The surface that the binder covers on ribosomal protein YlxQ, from an unclassified member of the Candidatus Cloacimonadota, is mostly helical, with aromatic and aliphatic side chains lying among polar and positively charged ones. The binder is a nanobody of 117 residues, numbered sequentially rather than by an antibody scheme. All structures and binding effects described here are computed, and none is measured.

Target sequence: MGSEEKYSHIINLMQFARKAGKMVSGTDACLRDLRNNNLKLIIIAEDTSLKTVKRITDARNILESAVPIIRWGTQKELSSALGLPISGIFGIKDGQFAAKVLEYYSN

Starting binder: QVQLAESGGGLVQPGGSLRLSCSASGGTSGINGMGWYRQAPGKQRELVASILLVEPTLTNYADSVKGRFTISRDNVEKRVYLEMNNLKPEDTAVYYCNAWSYKKDYWGQGTQVTVSS

The two are predicted to dock like this:
């Protein structure tokens, strides 16, 4: 599977997760849902600031959460694809969607 | 512009079945998915079922309809169906077809489903 096809599949999954009400965006929203055990995957854009990344990773470590984190895409690409304000942090709330994203990310 | 046409609504007794159809026409080449929402009087519009029409194909259902409703697609045309079985009075609502592209949503005018004795 080519890298452009992989990119397209992950974008389509993220758009579908948003439409299905299975996604949150933004650092504060993702931290809230992480604390409430509502997340199955965290996607951090590759151009997200180290300070923001550290907020997420520190919170996961303190909570001893097993929620996977991937570094993928850019803030502009992801936010534009989702029709959302610029953000570098996205959370997937559903295991089926998360598993599919991880499948394409790893391949 | 994309236009959506719903059909198949009506009056049915509890436990009955209905099949809704929605066809998309116009500039449909950018449509990535389609789905069904519903709105009962005095309530917010809620997602019922949706289907991703591009790879990777995937369906999603509201918890309240899992096991009773099935969304499906026509492989040739931009058309989706909602088969509704074991209908309950709580399913009474106007059902709206939705289609979405990269940045835009399209909505049908709605079709009434009434589940009553």
């Amino acid at each position: 599977m080519g890298s452009e096809e992989k990119y397209s599949h992950i974008i389509n999954l993220m758009q579908f997760a948003r439409k299905a009400g299975k996604m949150v965006s933004g650092t504060d929203a993702c931290l809230r849902d992480l604390r409430n055990n509502n997340l199955k995957l965290i996607i951090i854009a590759e151009d997200t600031s180290l300070k923001t990344v550290k907020r997420i990773t520190d919170a996961r470590n303190i909570l001893e959460s097993a929620v996977p984190i991937i570094r993928w895409g850019t803030q502009k690409e992801l936010s534009s694809a989702l029709g959302l304000p610029i953000s570098g942090i996205f959370g997937i709330k559903d295991g089926q969607f998360a598993a599919k994203v991880l499948e394409y990310y790893s391949n | 512009q994309v236009q959506l046409a719903e059909s198949g609504g009506g009056l049915v007794q509890p436990g009955g079945s209905l099949r809704l159809s929605c066809s998309a026409s116009g500039g449909t080449s950018g449509i990535n998915g389609m789905g069904w929402y519903r709105q009962a009087p005095g309530k917010q519009r809620e997602l019922v079922a949706s289907i991703l029409l591009v790879e990777p194909t995937l369906t999603n259902y509201a918890d309240s309809v899992k096991g009773r409703f099935t969304i499906s697609r026509d492989n040739v045309e931009k058309r989706v169906y909602l088969e509704m079985n074991n209908l309950k009075p709580e399913d009474t609502a106007v059902y709206y077809c939705n289609a979405w592209s990269y940045k835009k949503d399209y909505w049908g005018q709605g079709t009434q489903v009434t589940v009553s004795s």

In the starting model, the binder's CDR2 lies across target residues His9, Asn12, Leu13, Phe16, Gln96, Phe97 and Tyr104. CDR3 reaches the target's Phe16, Lys19, Ser80 and Ala81, and several framework residues also touch the site. Each step edits the current lead, initially the starting design, and is compared with it.

The first step, T59Q, changes a CDR2 threonine that only grazes the target's Phe16 and Gln96. All told, the variant is predicted to bind more weakly, and it is set aside. It cannot be placed reliably on the target, so its contacts offer no explanation. The short, β-branched threonine may help to hold the local strand in shape.

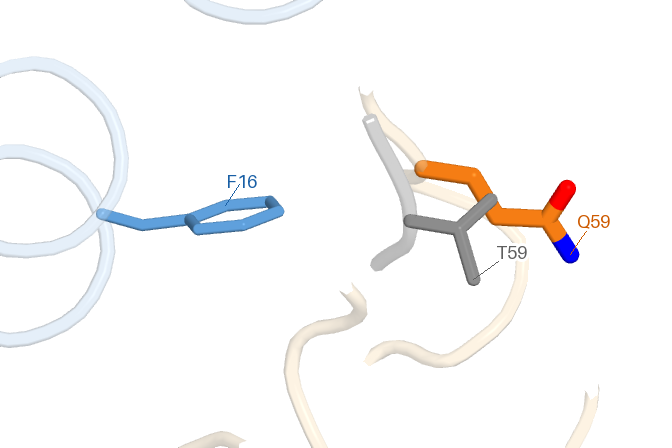
T59Q beside target Phe16, with the old side chain in gray, the new one in orange and target residues in blue. Only one of the repeated predictions is pictured each time, with dashes for its possible hydrogen bonds; the text goes by what most predictions agree on, which may be fewer bonds.

Next door in CDR2, L58M replaces a leucine resting against the target's Phe16, Gln96 and Phe97. Predicted affinity rises, and the variant becomes the current lead. Methionine keeps the same partners, while the binder's Lys103 loses a hydrogen bond to target Ser80. An unbranched, flexible chain plausibly fits between the aromatic rings more comfortably than leucine does.

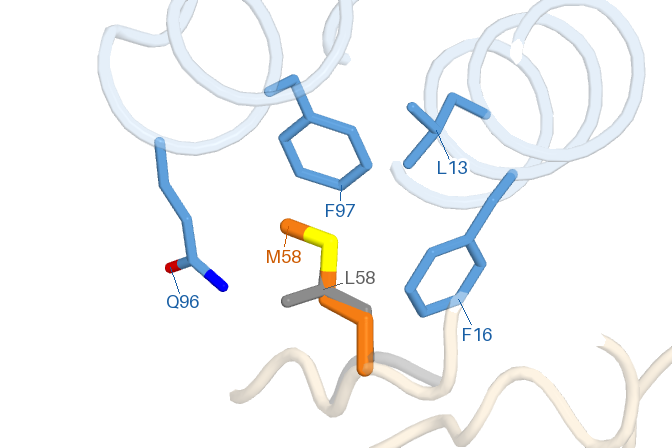
L58M with target Leu13, Phe16, Gln96 and Phe97.

The following step pairs N32V, at a CDR1 asparagine that brushes target Gln15, with M58L, at the methionine lying against Phe16, Gln96 and Phe97. According to the prediction, the pair makes the binder worse at holding the target. Both new residues keep their predecessors' contacts. Undoing L58M could account for the decline, so the effect of Val32 remains unknown.

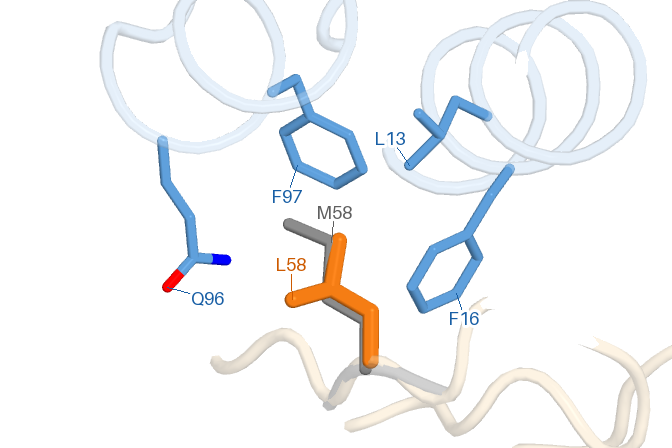
M58L with target Leu13, Phe16, Gln96 and Phe97.

L52T shortens a CDR2 leucine that spans the target's Asn12 and Phe16. With this edit introduced, computed affinity falls. Threonine retains Phe16 but no longer reaches Asn12, and a new contact between binder Met58 and target Leu13 does not compensate. The smaller, more polar side chain probably leaves this space underfilled.

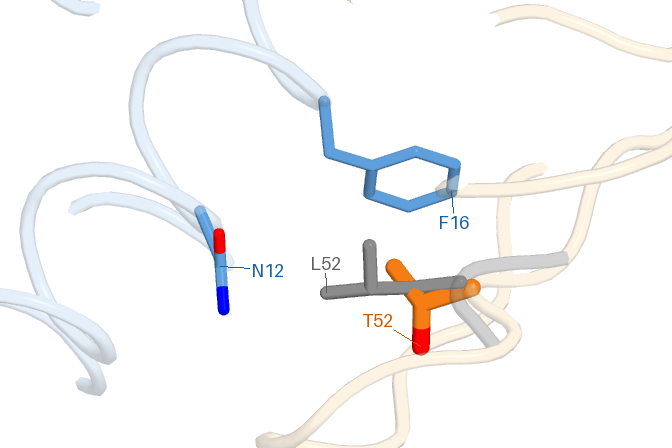
L52T with target Asn12 and Phe16.

In CDR3, K103R exchanges a lysine that has no persistent target contact in the current lead. The prediction shows essentially no departure from the lead, and lysine stays. Arginine just skims the target's Gly83, which suggests that neither cation contributes much from this peripheral position.

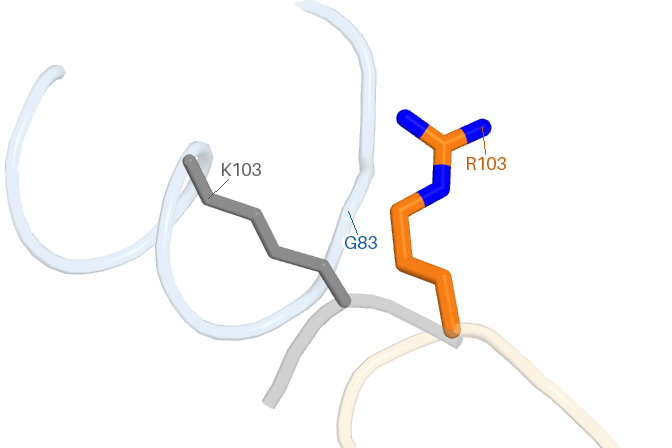
K103R with target Gly83.

S50D alters a CDR2 serine set against the ring of target Phe16. The variant is predicted to bind far more weakly, and no dependable arrangement of the complex emerges. A likely cause is the cost of stripping water from a carboxylate to bury it beside a nonpolar ring.

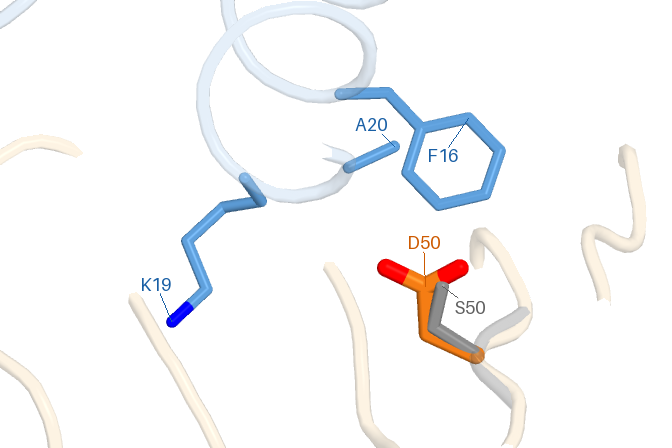
S50D, laid onto the earlier design's pose, with target Phe16, Lys19 and Ala20.

M58P puts proline in place of the methionine that meets the target's Phe16, Gln96 and Phe97. Predicted affinity drops steeply, and the binder's placement becomes uncertain. Proline lacks methionine's reach, removes a backbone NH and restricts the main chain, any of which could disturb this part of CDR2.

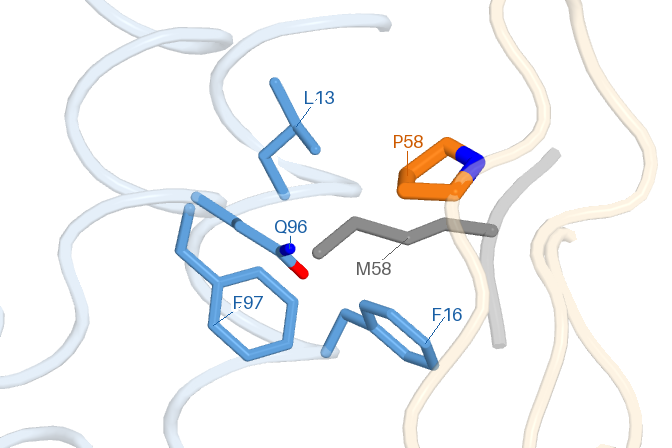
M58P with target Leu13, Phe16, Gln96 and Phe97.

L52E and E55V are made together in CDR2. Leu52 touches target Asn12 and Phe16, while Glu55 rests on His9 and hydrogen-bonds to Asn12 through its backbone. According to the prediction, the binder becomes much worse at holding the target, and the model gives no trustworthy pose. A charge beside Phe16 is a reasonable suspect, although the two edits cannot be separated.

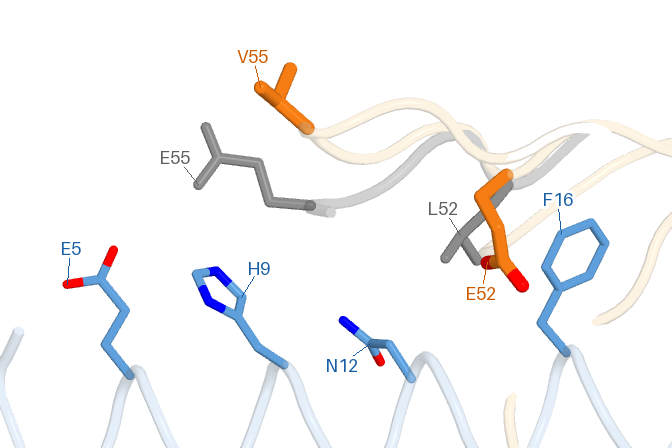
E55V and L52E, laid onto the earlier design's pose, with target Glu5, His9, Asn12 and Phe16.

T57S in CDR2 and S101D in CDR3 change two residues that make no lasting contact with the target. With both introduced, computed affinity rises, and this variant becomes the current lead. Ser57 lightly touches target Lys100, and Asp101 has no stable partner. Elsewhere, binder Tyr102 gains a contact with target Gln15, and binder Leu47 loses one with Ala20. These shifts do not clearly explain the gain, and neither edit can be credited alone.

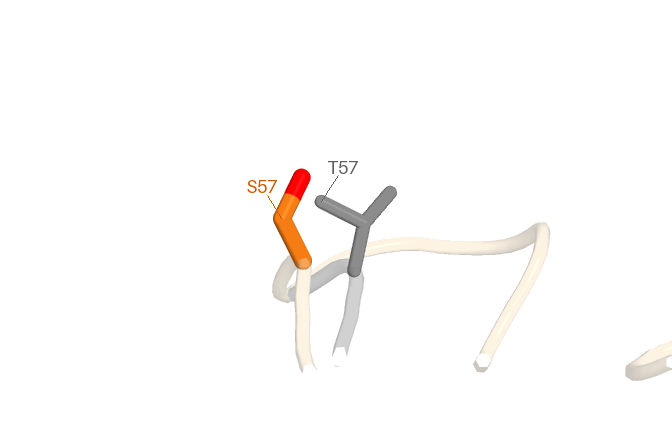
T57S, with no target residue close enough to be drawn.

Y102K replaces the CDR3 tyrosine that now leans on target Gln15. The prediction puts the variant about level with the current lead, which is retained. Lysine only brushes Gln15, so the tyrosine's closer contact appears to be worth little.

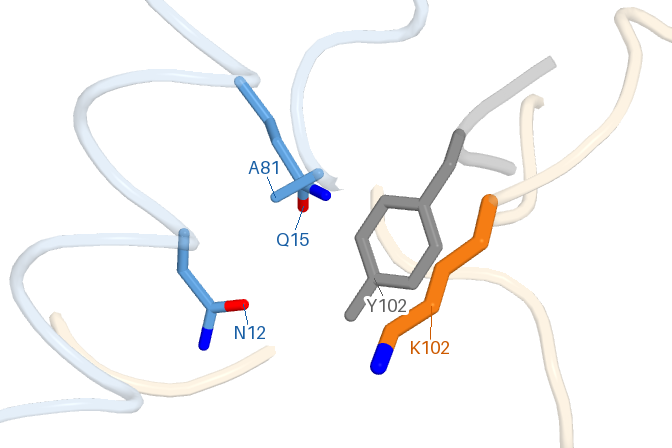
Y102K with target Asn12, Gln15 and Ala81.

L52Y introduces an aromatic ring where the binder's leucine meets target Asn12 and Phe16. All told, the variant is predicted to bind far more weakly, and it finds no convincing position on the target. Tyrosine is probably too bulky here. Together with the threonine result, this points to a space suited to a medium-sized aliphatic side chain.

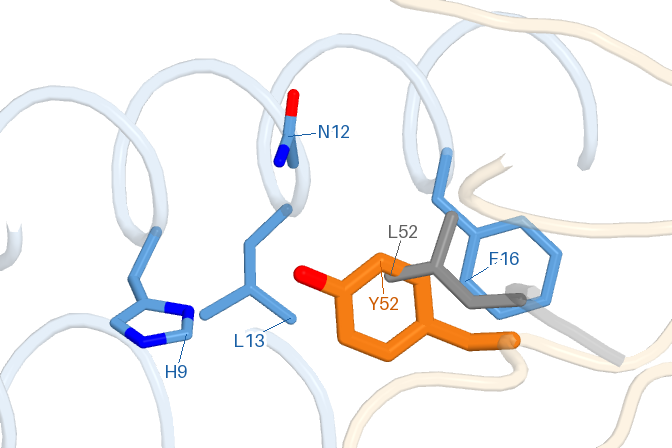
L52Y with target His9, Asn12, Leu13 and Phe16.

M58F brings a ring to the methionine's place against target Phe16, Gln96 and Phe97. Predicted affinity falls. Phenylalanine keeps those partners and adds Leu13 and Lys100, but the backbone hydrogen bond that binder Thr59 makes to Gln96 in the current lead disappears. The rigid ring may push the neighbouring backbone out of position, so that a broader contact gives a poorer fit.

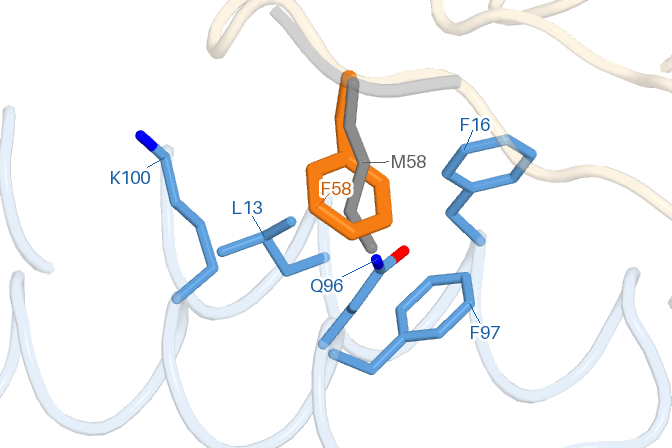
M58F with target Leu13, Phe16, Gln96, Phe97 and Lys100.

E55F is combined with M58L. In the current lead, Glu55 rests on and hydrogen-bonds to target His9, bonds to Asn12 through its backbone, and lies near the like-charged Glu5; Met58 has its usual partners. According to the prediction, the pair makes the binder much worse at holding the target. Phe55 keeps the His9 packing and the backbone bond but loses the hydrogen bond to His9, while Leu58 touches the same residues as methionine. Leucine has already proved less favorable, and a bulky ring at position 55 may add to the cost.

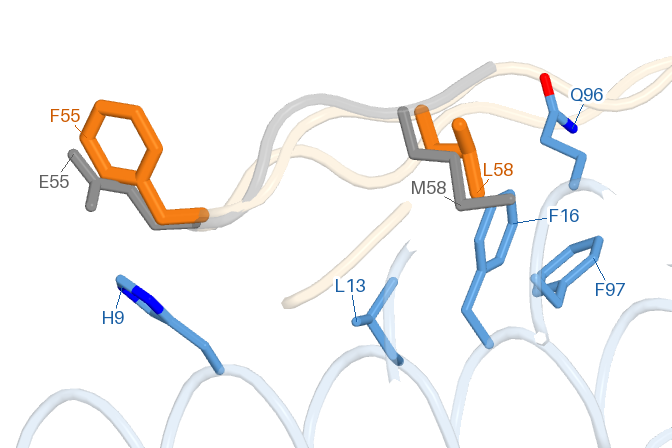
M58L and E55F with target His9, Leu13, Phe16, Gln96 and Phe97.

E55P changes the same glutamate, with its contacts to target His9 and Asn12 and its proximity to Glu5. With proline introduced, computed affinity rises, and the variant becomes the current lead. Pro55 still rests on His9 and keeps the backbone bond to Asn12, giving up the hydrogen bond to His9. Relief of charge repulsion may help, but valine and phenylalanine also remove the charge and, in their paired edits, bring no rescue. Proline may additionally stiffen the loop in a suitable shape.

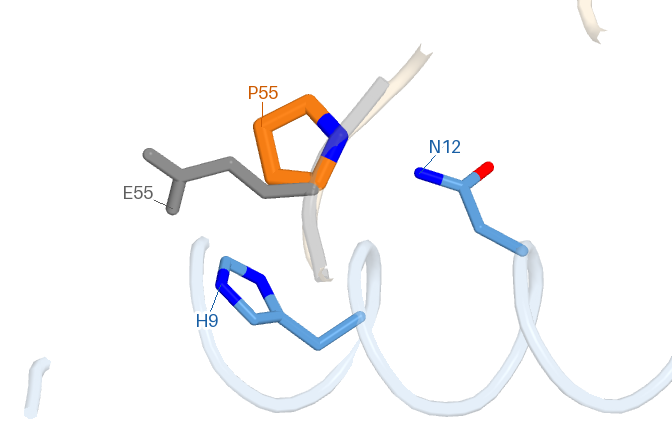
E55P with target His9 and Asn12.

P56V accompanies M58F in the next step. Binder Pro56 nestles among target His9, Leu13 and Tyr104, and Met58 lies against Phe16, Gln96 and Phe97. The prediction is a large decline from the current lead. Val56 leaves the proline's partners for Lys100, and Phe58 again adds Leu13 and Lys100. The binder's Ser50 loses Phe16, Val54 takes over the backbone bond to Asn12 from Pro55 while losing its own packing there, and Asn32 also engages Asn12. Since M58F alone costs less in an earlier lead, losing Pro56 probably contributes by reshaping the loop.

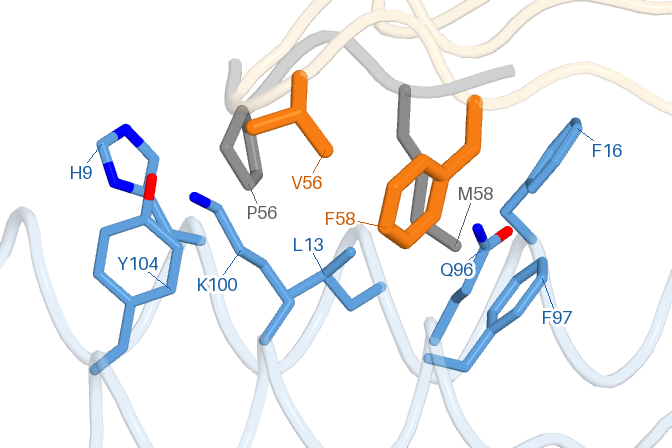
M58F and P56V with target His9, Leu13, Phe16, Gln96, Phe97, Lys100 and Tyr104.

D105G removes the CDR3 aspartate that forms a salt bridge with target Lys19. The variant is predicted to bind more weakly. Glycine makes no sustained contact, and the lost charge pair is the simplest explanation, though added backbone freedom may also matter.

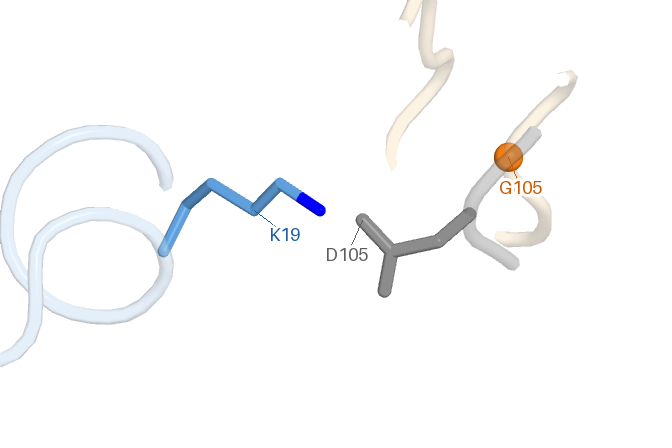
D105G with target Lys19.

I51Y and D105N change a CDR2 isoleucine that grazes target Phe16 and the aspartate paired with Lys19. Predicted affinity falls sharply. Tyr51 still only grazes Phe16, and Asn105 offers Lys19 a neutral hydrogen bond in place of the salt bridge. The missing charge probably costs something, and tyrosine may crowd the binder's own fold, but their shares are unresolved.

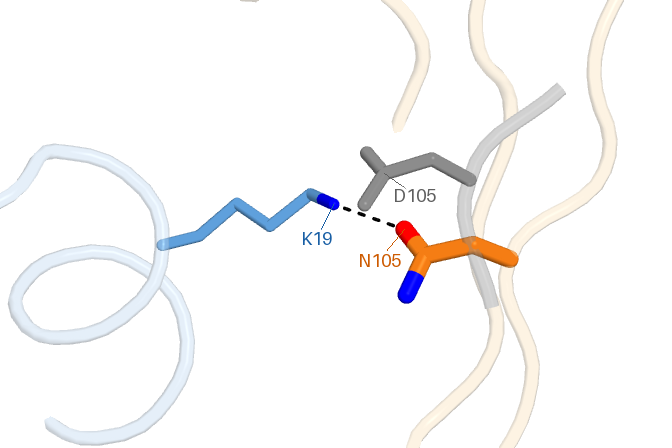
D105N with target Lys19.

P56I and N98E alter the proline seated among target His9, Leu13 and Tyr104 and a CDR3 asparagine with no stable contact in the current lead. According to the prediction, the binder becomes far worse at holding the target. Glu98 gains a salt bridge to Lys19, but Ile56 moves to Lys100, and the contacts around Asn12 and Phe16 rearrange just as they do with Val56. That recurrence implicates the loss of proline, although neither substitution is tested alone.

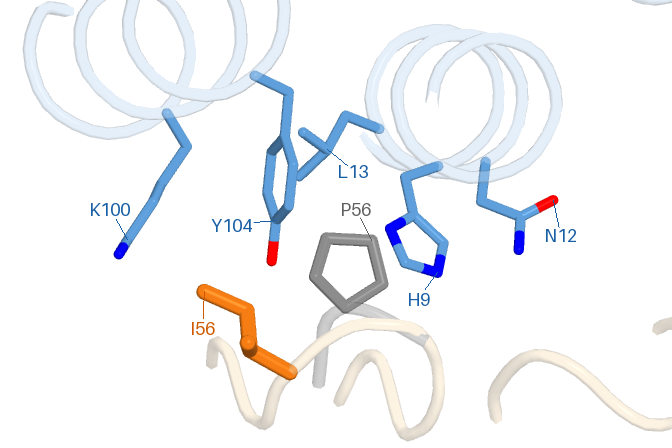
P56I with target His9, Asn12, Leu13, Lys100 and Tyr104.

The best design overall carries L58M, T57S, S101D and E55P. It is predicted to bind far more strongly than the starting design, and its interface is modelled with confidence.

Final binder: QVQLAESGGGLVQPGGSLRLSCSASGGTSGINGMGWYRQAPGKQRELVASILLVPPSMTNYADSVKGRFTISRDNVEKRVYLEMNNLKPEDTAVYYCNAWDYKKDYWGQGTQVTVSS

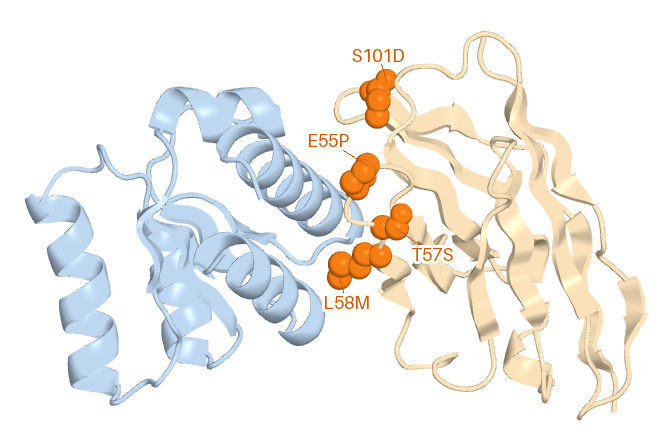
The final complex, with the target in pale blue, the binder in pale orange and the side chains that differ from the start as orange spheres.

The predictions favor a binder that encloses the target's Phe16 with well-fitted, uncharged side chains: a small serine at position 50, a medium aliphatic leucine at 52 and a flexible methionine at 58, which also reaches Gln96 and Phe97. Trp100 and Asn60 complete this enclosure, though neither is varied. The models also favor prolines at 55 and 56, covering the target's His9, Leu13 and Tyr104, threonine at 59, and backbone hydrogen bonds from positions 55 and 59 to Asn12 and Gln96. Target Lys19 is best met by an acidic residue at 105. Ser57 and Asp101 are supported only as a pair, while positions 102 and 103 tolerate the substitutions tried. The predictions argue against charge beside Phe16, aromatic bulk at 52 or 58, shortening residue 52, proline at 58, and any gain in contacts that comes at the expense of the shape of CDR2.